User: This site on a bacterial thiol peroxidase mixes greasy side chains with charged ones and exposed loop backbone. How can a 64-residue minibinder cover the grease without stranding polar groups?

Target: MAEERKGAVTMRGNPMTLVGPELKPGQKAPGFTIVGKGLQPAGLDQFKGKVKVITTVPSLDTPVCDAETRRFNEEASKLPGDVQILSISMDLPFAQARWCGAAGVDKVTTLSDYRGAEFGQKYGALIKELHLLARAVFVVDKNDNVTYVEYVKEVAEHPNYEAALGAARKAAAA

Starting binder: GNNMSREEMIERIYDWLDENQAFTMTIEDLEEEQKDLFENSDYDYKEARDIAIEAKREWAIKFI

Predicted starting complex, target first:
Amino acid sequence: MAEERKGAVTMRGNPMTLVGPELKPGQKAPGFTIVGKGLQPAGLDQFKGKVKVITTVPSLDTPVCDAETRRFNEEASKLPGDVQILSISMDLPFAQARWCGAAGVDKVTTLSDYRGAEFGQKYGALIKELHLLARAVFVVDKNDNVTYVEYVKEVAEHPNYEAALGAARKAAAA
Amino acid sequence: GNNMSREEMIERIYDWLDENQAFTMTIEDLEEEQKDLFENSDYDYKEARDIAIEAKREWAIKFI
């Protein structure tokens, strides 16, 4: 039975339950197999040798998620070349691709957790009440160890971009 | 059975969620709340859960 963390985040001030463990810096990043471009399976192995900035959002079609992903896409061009930014949501891969095309986002890689919320459950980001992912950021180093974790307390608010990007640069320099 | 379309069921559940501002209601609780609607339909339990999830997502997304 998956752990349930009642009141771990809010949506417009309403308490929400996150399903799965709360990840901590220093632990090994859980492995996953979710859906990438062209309906191909995607997991950490595709990004071997890179620092992974893993962002989760409820849906790319909402204003804060849209703004967040555009911000990370802009920042990606300023990061070392061995940093990969991922955006994970319950959106279907087709919807993610359409969104990326319309937004001009080509430096952030989208992955879809739509089939069973495997990522959400393993990373403790699945909102039980919505069956959508909370807003979170994880930085995973080149050895697949977690070095930064943020579960954004209010889902409608932005993550700490400076802290996340700083953690990514630190991991890349190590 | 009942000939209400999937879309019509989603719309009715959406309207109920909106009227009641049911932010914290789990999918399981929503299924129970709407049991009469699903019992009068041709959808099995798995399909009913998927319909409830879709309605909750469509309703909640406007607040994010």

Advisor: It has to match both shape and hydrogen bonding. Initially, the binder's third helix lies along target residues Glu129 to Leu132, its tail reaches target Met11, Pro58 and Thr62, and a loop meets target Asn14. The structures and binding effects here are believable, but all are computed and none measured.

User: What do the binder changes M25R and F63S do?

Advisor: They underperform badly in silico, with no reliable binding pose. Loop residue Met25 only grazes target Glu129, while Phe63, in the third helix, hydrogen-bonds through its backbone to target Arg12. Serine keeps that backbone, so lost bulk or the new arginine may be responsible.

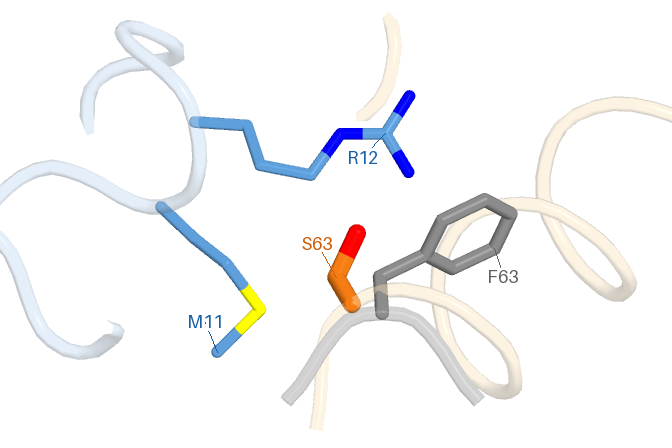
F63S near target Met11 and Arg12, with the old side chain gray, the new one orange and target residues blue. Each close-up shows one of several predicted models, with close polar atoms joined by dashes; the text counts only contacts that most of the models share.

User: And R57Q?

Advisor: It ranks far higher and becomes the working design. In the third helix, glutamine keeps arginine's hydrogen bond to the target's His131 backbone and its contact with Leu132, giving up the other His131 contacts. Binder Ala60 also gains target Met11. A shorter, neutral donor may sit more comfortably beside leucine.

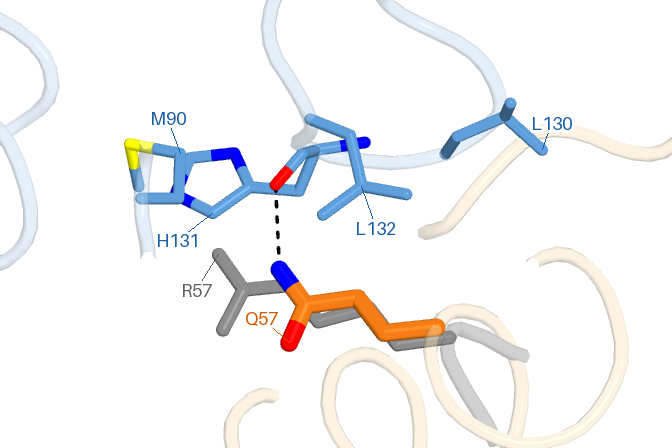
R57Q with target Met90, Leu130, His131 and Leu132.

User: What about K46D?

Advisor: It is predicted to destabilize the complex greatly, leaving the pose uncertain. Lys46 has no lasting target contact, so the interface offers no explanation. Aspartate reverses the charge and could weaken the third helix.

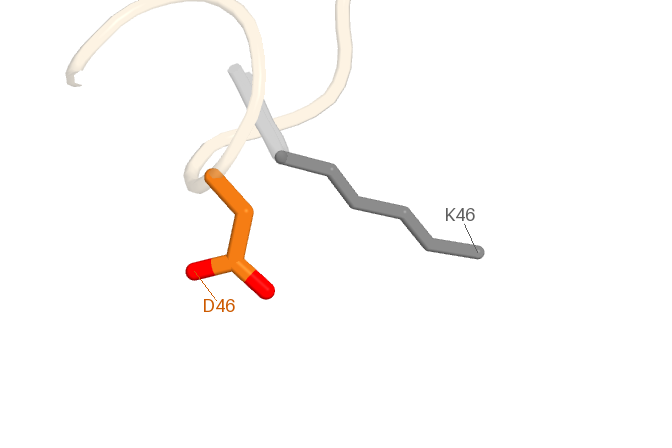
K46D laid onto the earlier pose, with no target residue close enough to draw.

User: E39D with D44S?

Advisor: The pair ranks lower. Neither loop position holds the target before or after, and binder Gln57 even gains a hydrogen bond to the target's Leu130 backbone. The contacts don't account for the decline.

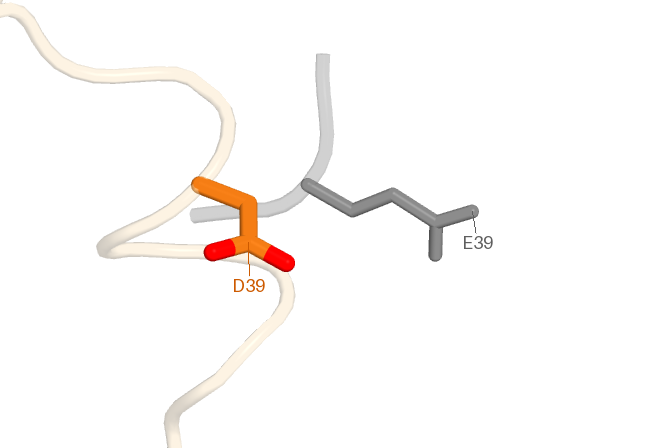
E39D, with the old binder laid onto the new pose and no target residue close enough to draw.

User: How do K56F and Q57L fare?

Advisor: Predicted binding diminishes sharply, and no dependable pose emerges. Binder Lys56 and Gln57 hydrogen-bond to the backbone of target Glu129 and His131, respectively. Phenylalanine and leucine side chains can't do that, which probably matters.

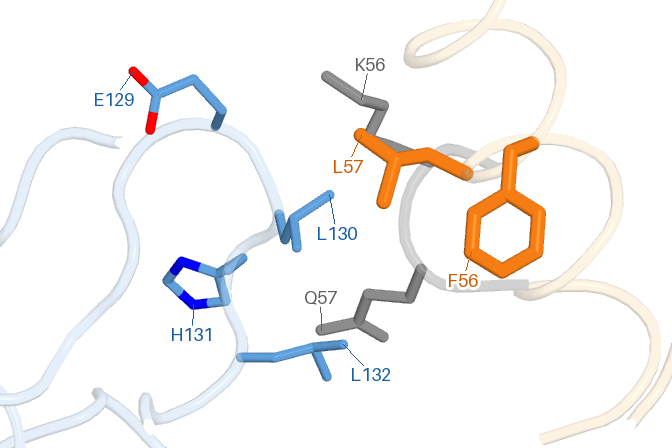
Q57L and K56F with target Glu129, Leu130, His131 and Leu132.

User: F23Y plus Q57F?

Advisor: This variant ranks far lower and can't be placed reliably. Tyrosine adds a hydroxyl to the loop ring that meets target Met11 and Asn14, while phenylalanine removes the amide that bonds to target His131. Either could be costly.

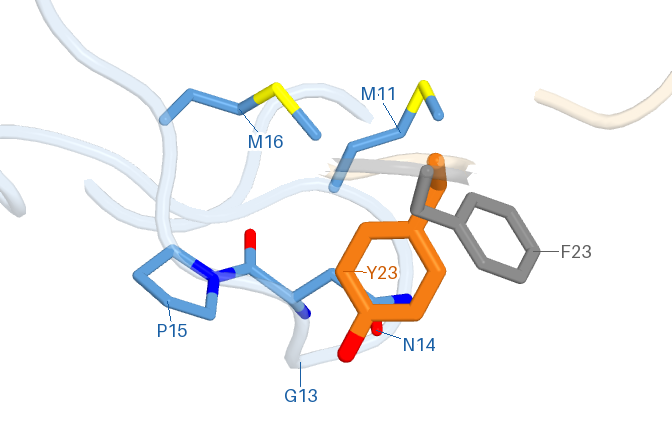
F23Y laid onto the earlier pose, near target Met11, Asn14 and Met16.

User: What happens with F23I and F63L?

Advisor: Together they outperform the working design in silico, and both carry forward. Ile23 keeps target Asn14 but releases Met11, which binder Leu63 now touches while retaining the backbone bond to target Arg12. Binder Ile61 gains target Ser59 and Leu132, although binder Thr24 and Ala60 lose target Pro15 and Met11, respectively. Smaller hydrophobic groups may let the helix settle better, but neither change earns the credit alone.

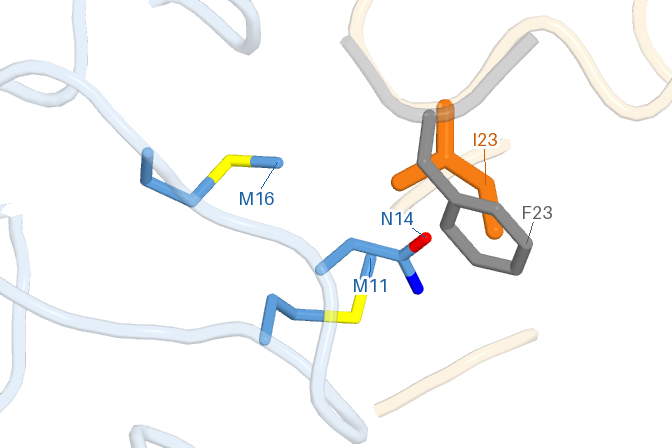
F23I with target Met11, Asn14 and Met16.

User: K56H and Q57M?

Advisor: They are predicted to destabilize the complex severely, and the pose is doubtful. Histidine lacks lysine's reach toward target Glu129, and methionine has no donor for target His131, so those backbone bonds are plausibly lost.

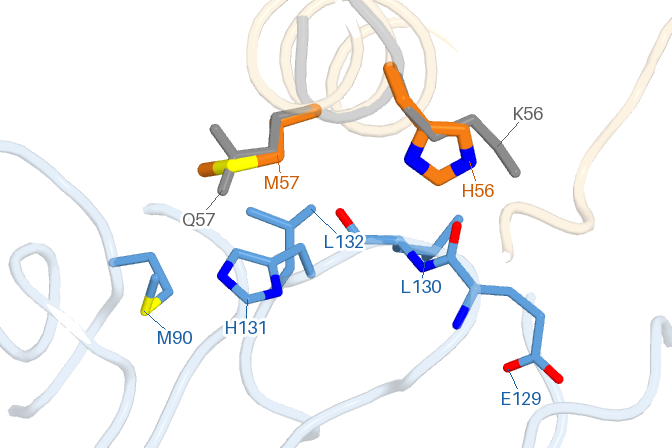
Q57M and K56H laid onto the earlier pose, near target Glu129, Leu130, His131 and Leu132.

User: I53T with L63G?

Advisor: That ranks much lower, without a trustworthy pose. Binder Ile53 rests against target His131, and Leu63 against target Met11. Both changes remove hydrophobic surface, and glycine may also fray the helix end.

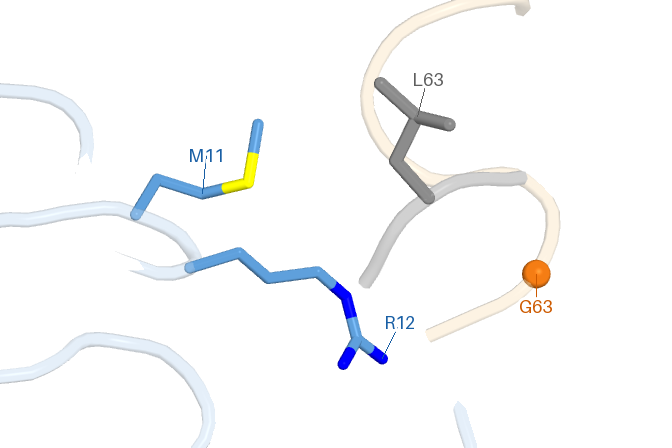
L63G laid onto the earlier pose, near target Met11 and Arg12.

User: T26V alone?

Advisor: It underperforms heavily in silico, with its placement unresolved. Thr26 only brushes target Lys128 and Glu129. Valine has a similar shape but no hydroxyl, which may be needed to organize the binder's loop ahead of the second helix.

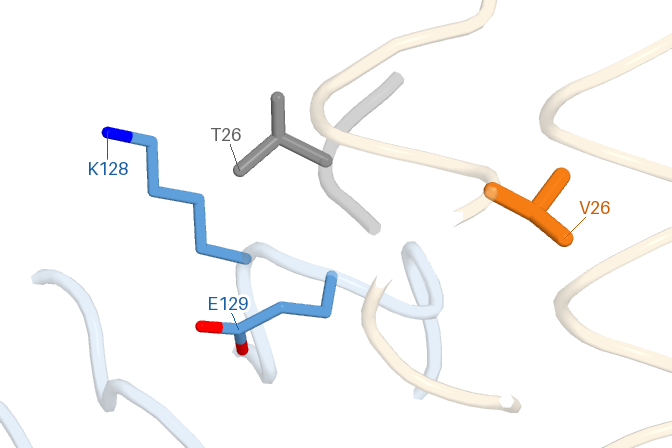
T26V laid onto the earlier pose, near target Lys128 and Glu129.

User: And K56G with I61E?

Advisor: A large drop in binding is predicted, with no convincing pose. Glycine gives up lysine's bond to target Glu129 and its contact with Leu130. Glutamate puts a charge where isoleucine nestles against target Ser59, Thr62 and Leu132, likely an expensive place to bury one.

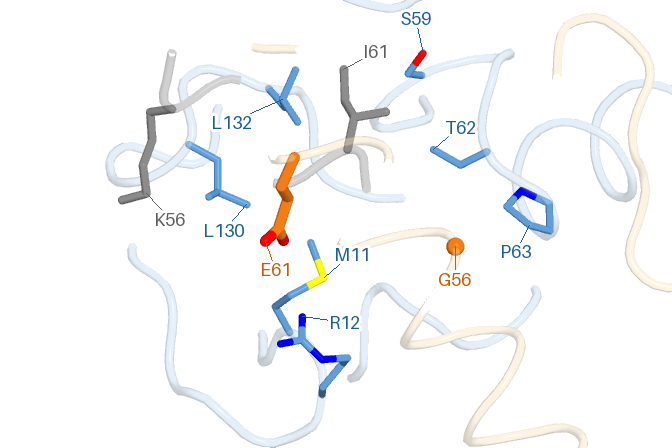
I61E and K56G near target Ser59, Thr62, Leu130 and Leu132.

User: I53G and I64Y?

Advisor: They rank far lower, and the binder's position is unclear. Glycine strips away the side chain covering target His131. Tyrosine may be too large for the spot that terminal Ile64 fills among target Met11, Pro58, Thr62 and Val155.

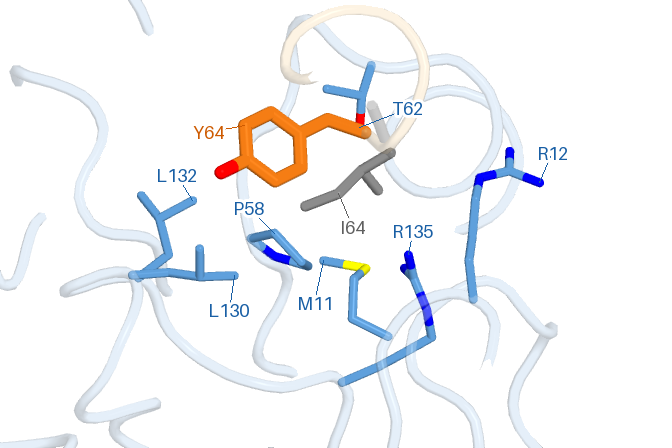
I64Y near target Met11, Pro58, Thr62 and Leu132.

User: What of Q57I and L63I?

Advisor: The modelled complex is strongly destabilized, and no pose is secure. Isoleucine at 57 can't make the side-chain bond to target His131. At 63, branching nearer the backbone may suit the helix and target Met11 less well.

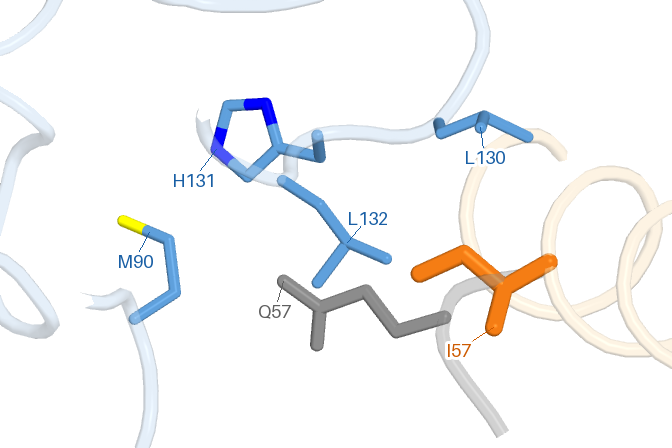
Q57I with target Met90, Leu130, His131 and Leu132.

User: I23A with E28G?

Advisor: The pair underperforms by a wide margin in silico, yielding no firm pose. Alanine shortens the side chain touching target Asn14. Glu28 has no persistent target contact, but glycine could loosen the second helix.

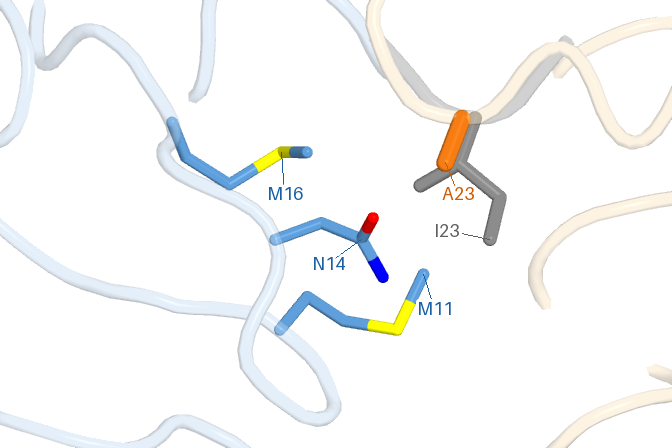
I23A laid onto the earlier pose, near target Met11, Asn14 and Met16.

User: M25S and E28P?

Advisor: These rank much lower, with an unreliable pose. Met25 merely skims target Glu129 and Glu28 makes no stable contact, so the cause may lie in the binder's fold, which proline could distort.

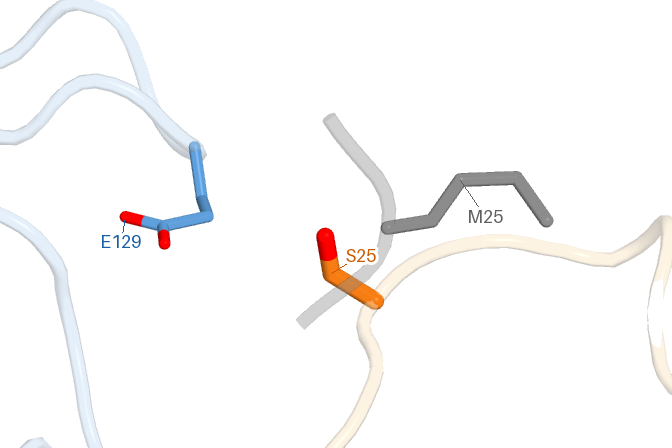
M25S near target Glu129.

User: How about I64W?

Advisor: It is predicted to diminish binding greatly. Yet tryptophan keeps isoleucine's contacts, adds target Leu132 and Ala156, and bonds through its backbone to target Arg12. Those contacts don't explain the loss, though the bulky ring may fit with strain.

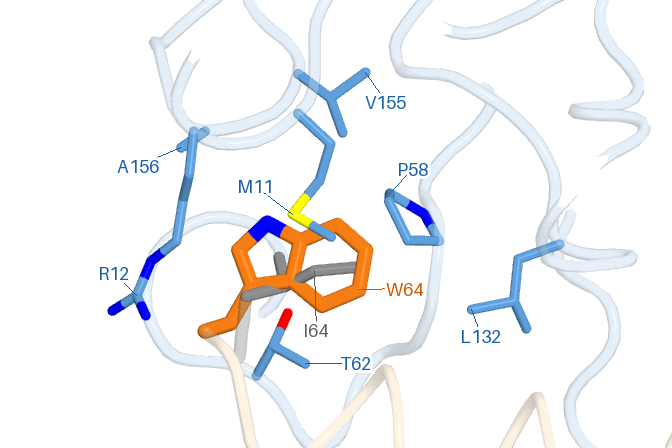
I64W among target Met11, Arg12, Pro58, Thr62, Leu132, Val155 and Ala156.

User: I27N?

Advisor: It ranks far lower, lacking a credible pose. Ile27, in the second helix, has only glancing contact with target Lys128 and Glu129. Polar asparagine might instead disrupt the binder's own packing.

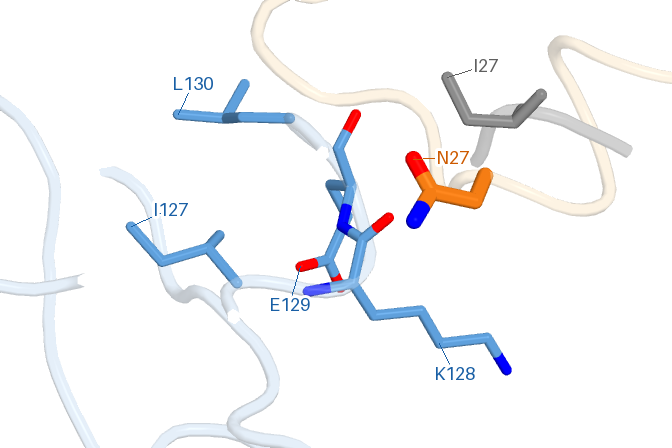
I27N laid onto the earlier pose, near target Ile127, Lys128, Glu129 and Leu130.

User: A52V with I64L?

Advisor: They are predicted to boost binding, and both join the working design. Position 52, in the third helix, has no lasting target contact either way. Leu64 keeps target Met11, Pro58, Thr62 and Val155, adding Ala156 and a bond from its own backbone to Arg12. Leucine may reach in without tryptophan's bulk, though valine could also contribute.

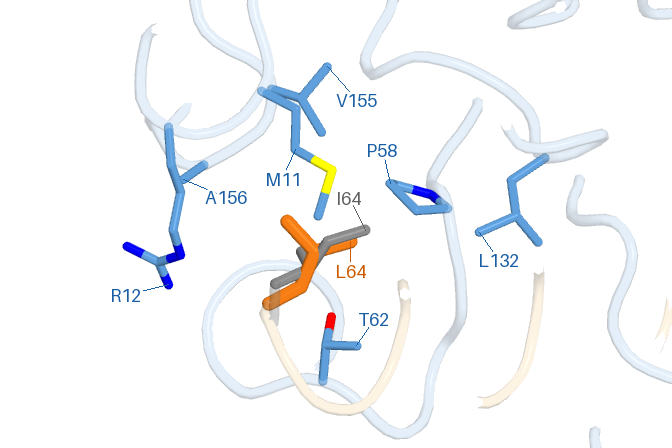
I64L among target Met11, Arg12, Pro58, Thr62, Val155 and Ala156.

User: Which design is best overall?

Advisor: The one carrying F23I, A52V, R57Q, F63L and I64L. It ranks far higher than the start, and its interface is confidently predicted.

Final binder: GNNMSREEMIERIYDWLDENQAITMTIEDLEEEQKDLFENSDYDYKEARDIVIEAKQEWAIKLL

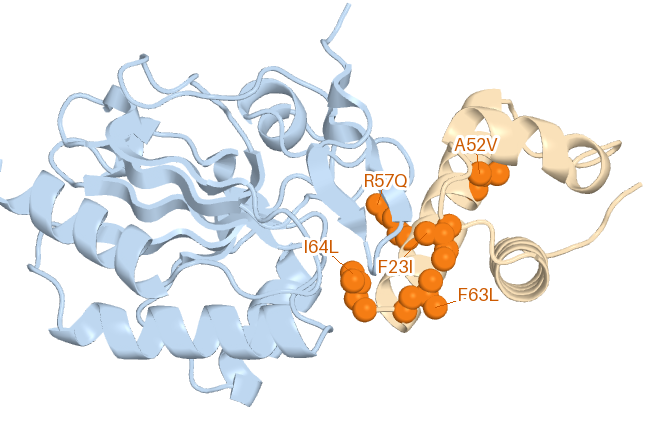
The final complex, with the target pale blue, the binder pale orange and side chains that differ from the start as orange spheres.

User: So what does this target want?

Advisor: The predictions favor hydrogen-bond donors beside medium-sized aliphatic side chains. Binder Lys56 and Gln57 address the backbone of target Glu129 and His131, while binder Ile53, Ala60 and Ile61 cover target His131, Leu130 and Leu132. Binder leucines at 63 and 64 meet target Met11 and bond through their backbones to Arg12, with 64 also reaching target Pro58, Thr62, Val155 and Ala156. Binder Ile23 rests against target Asn14.

They disfavor large aromatics at 64, hydrophobic replacements at 57, losing Lys56, a charge at 61 and glycine in the helices, although most of that evidence comes from paired changes. Binder Thr26, Ile27 and Lys46 also seem worth keeping, despite having little or no contact with the target.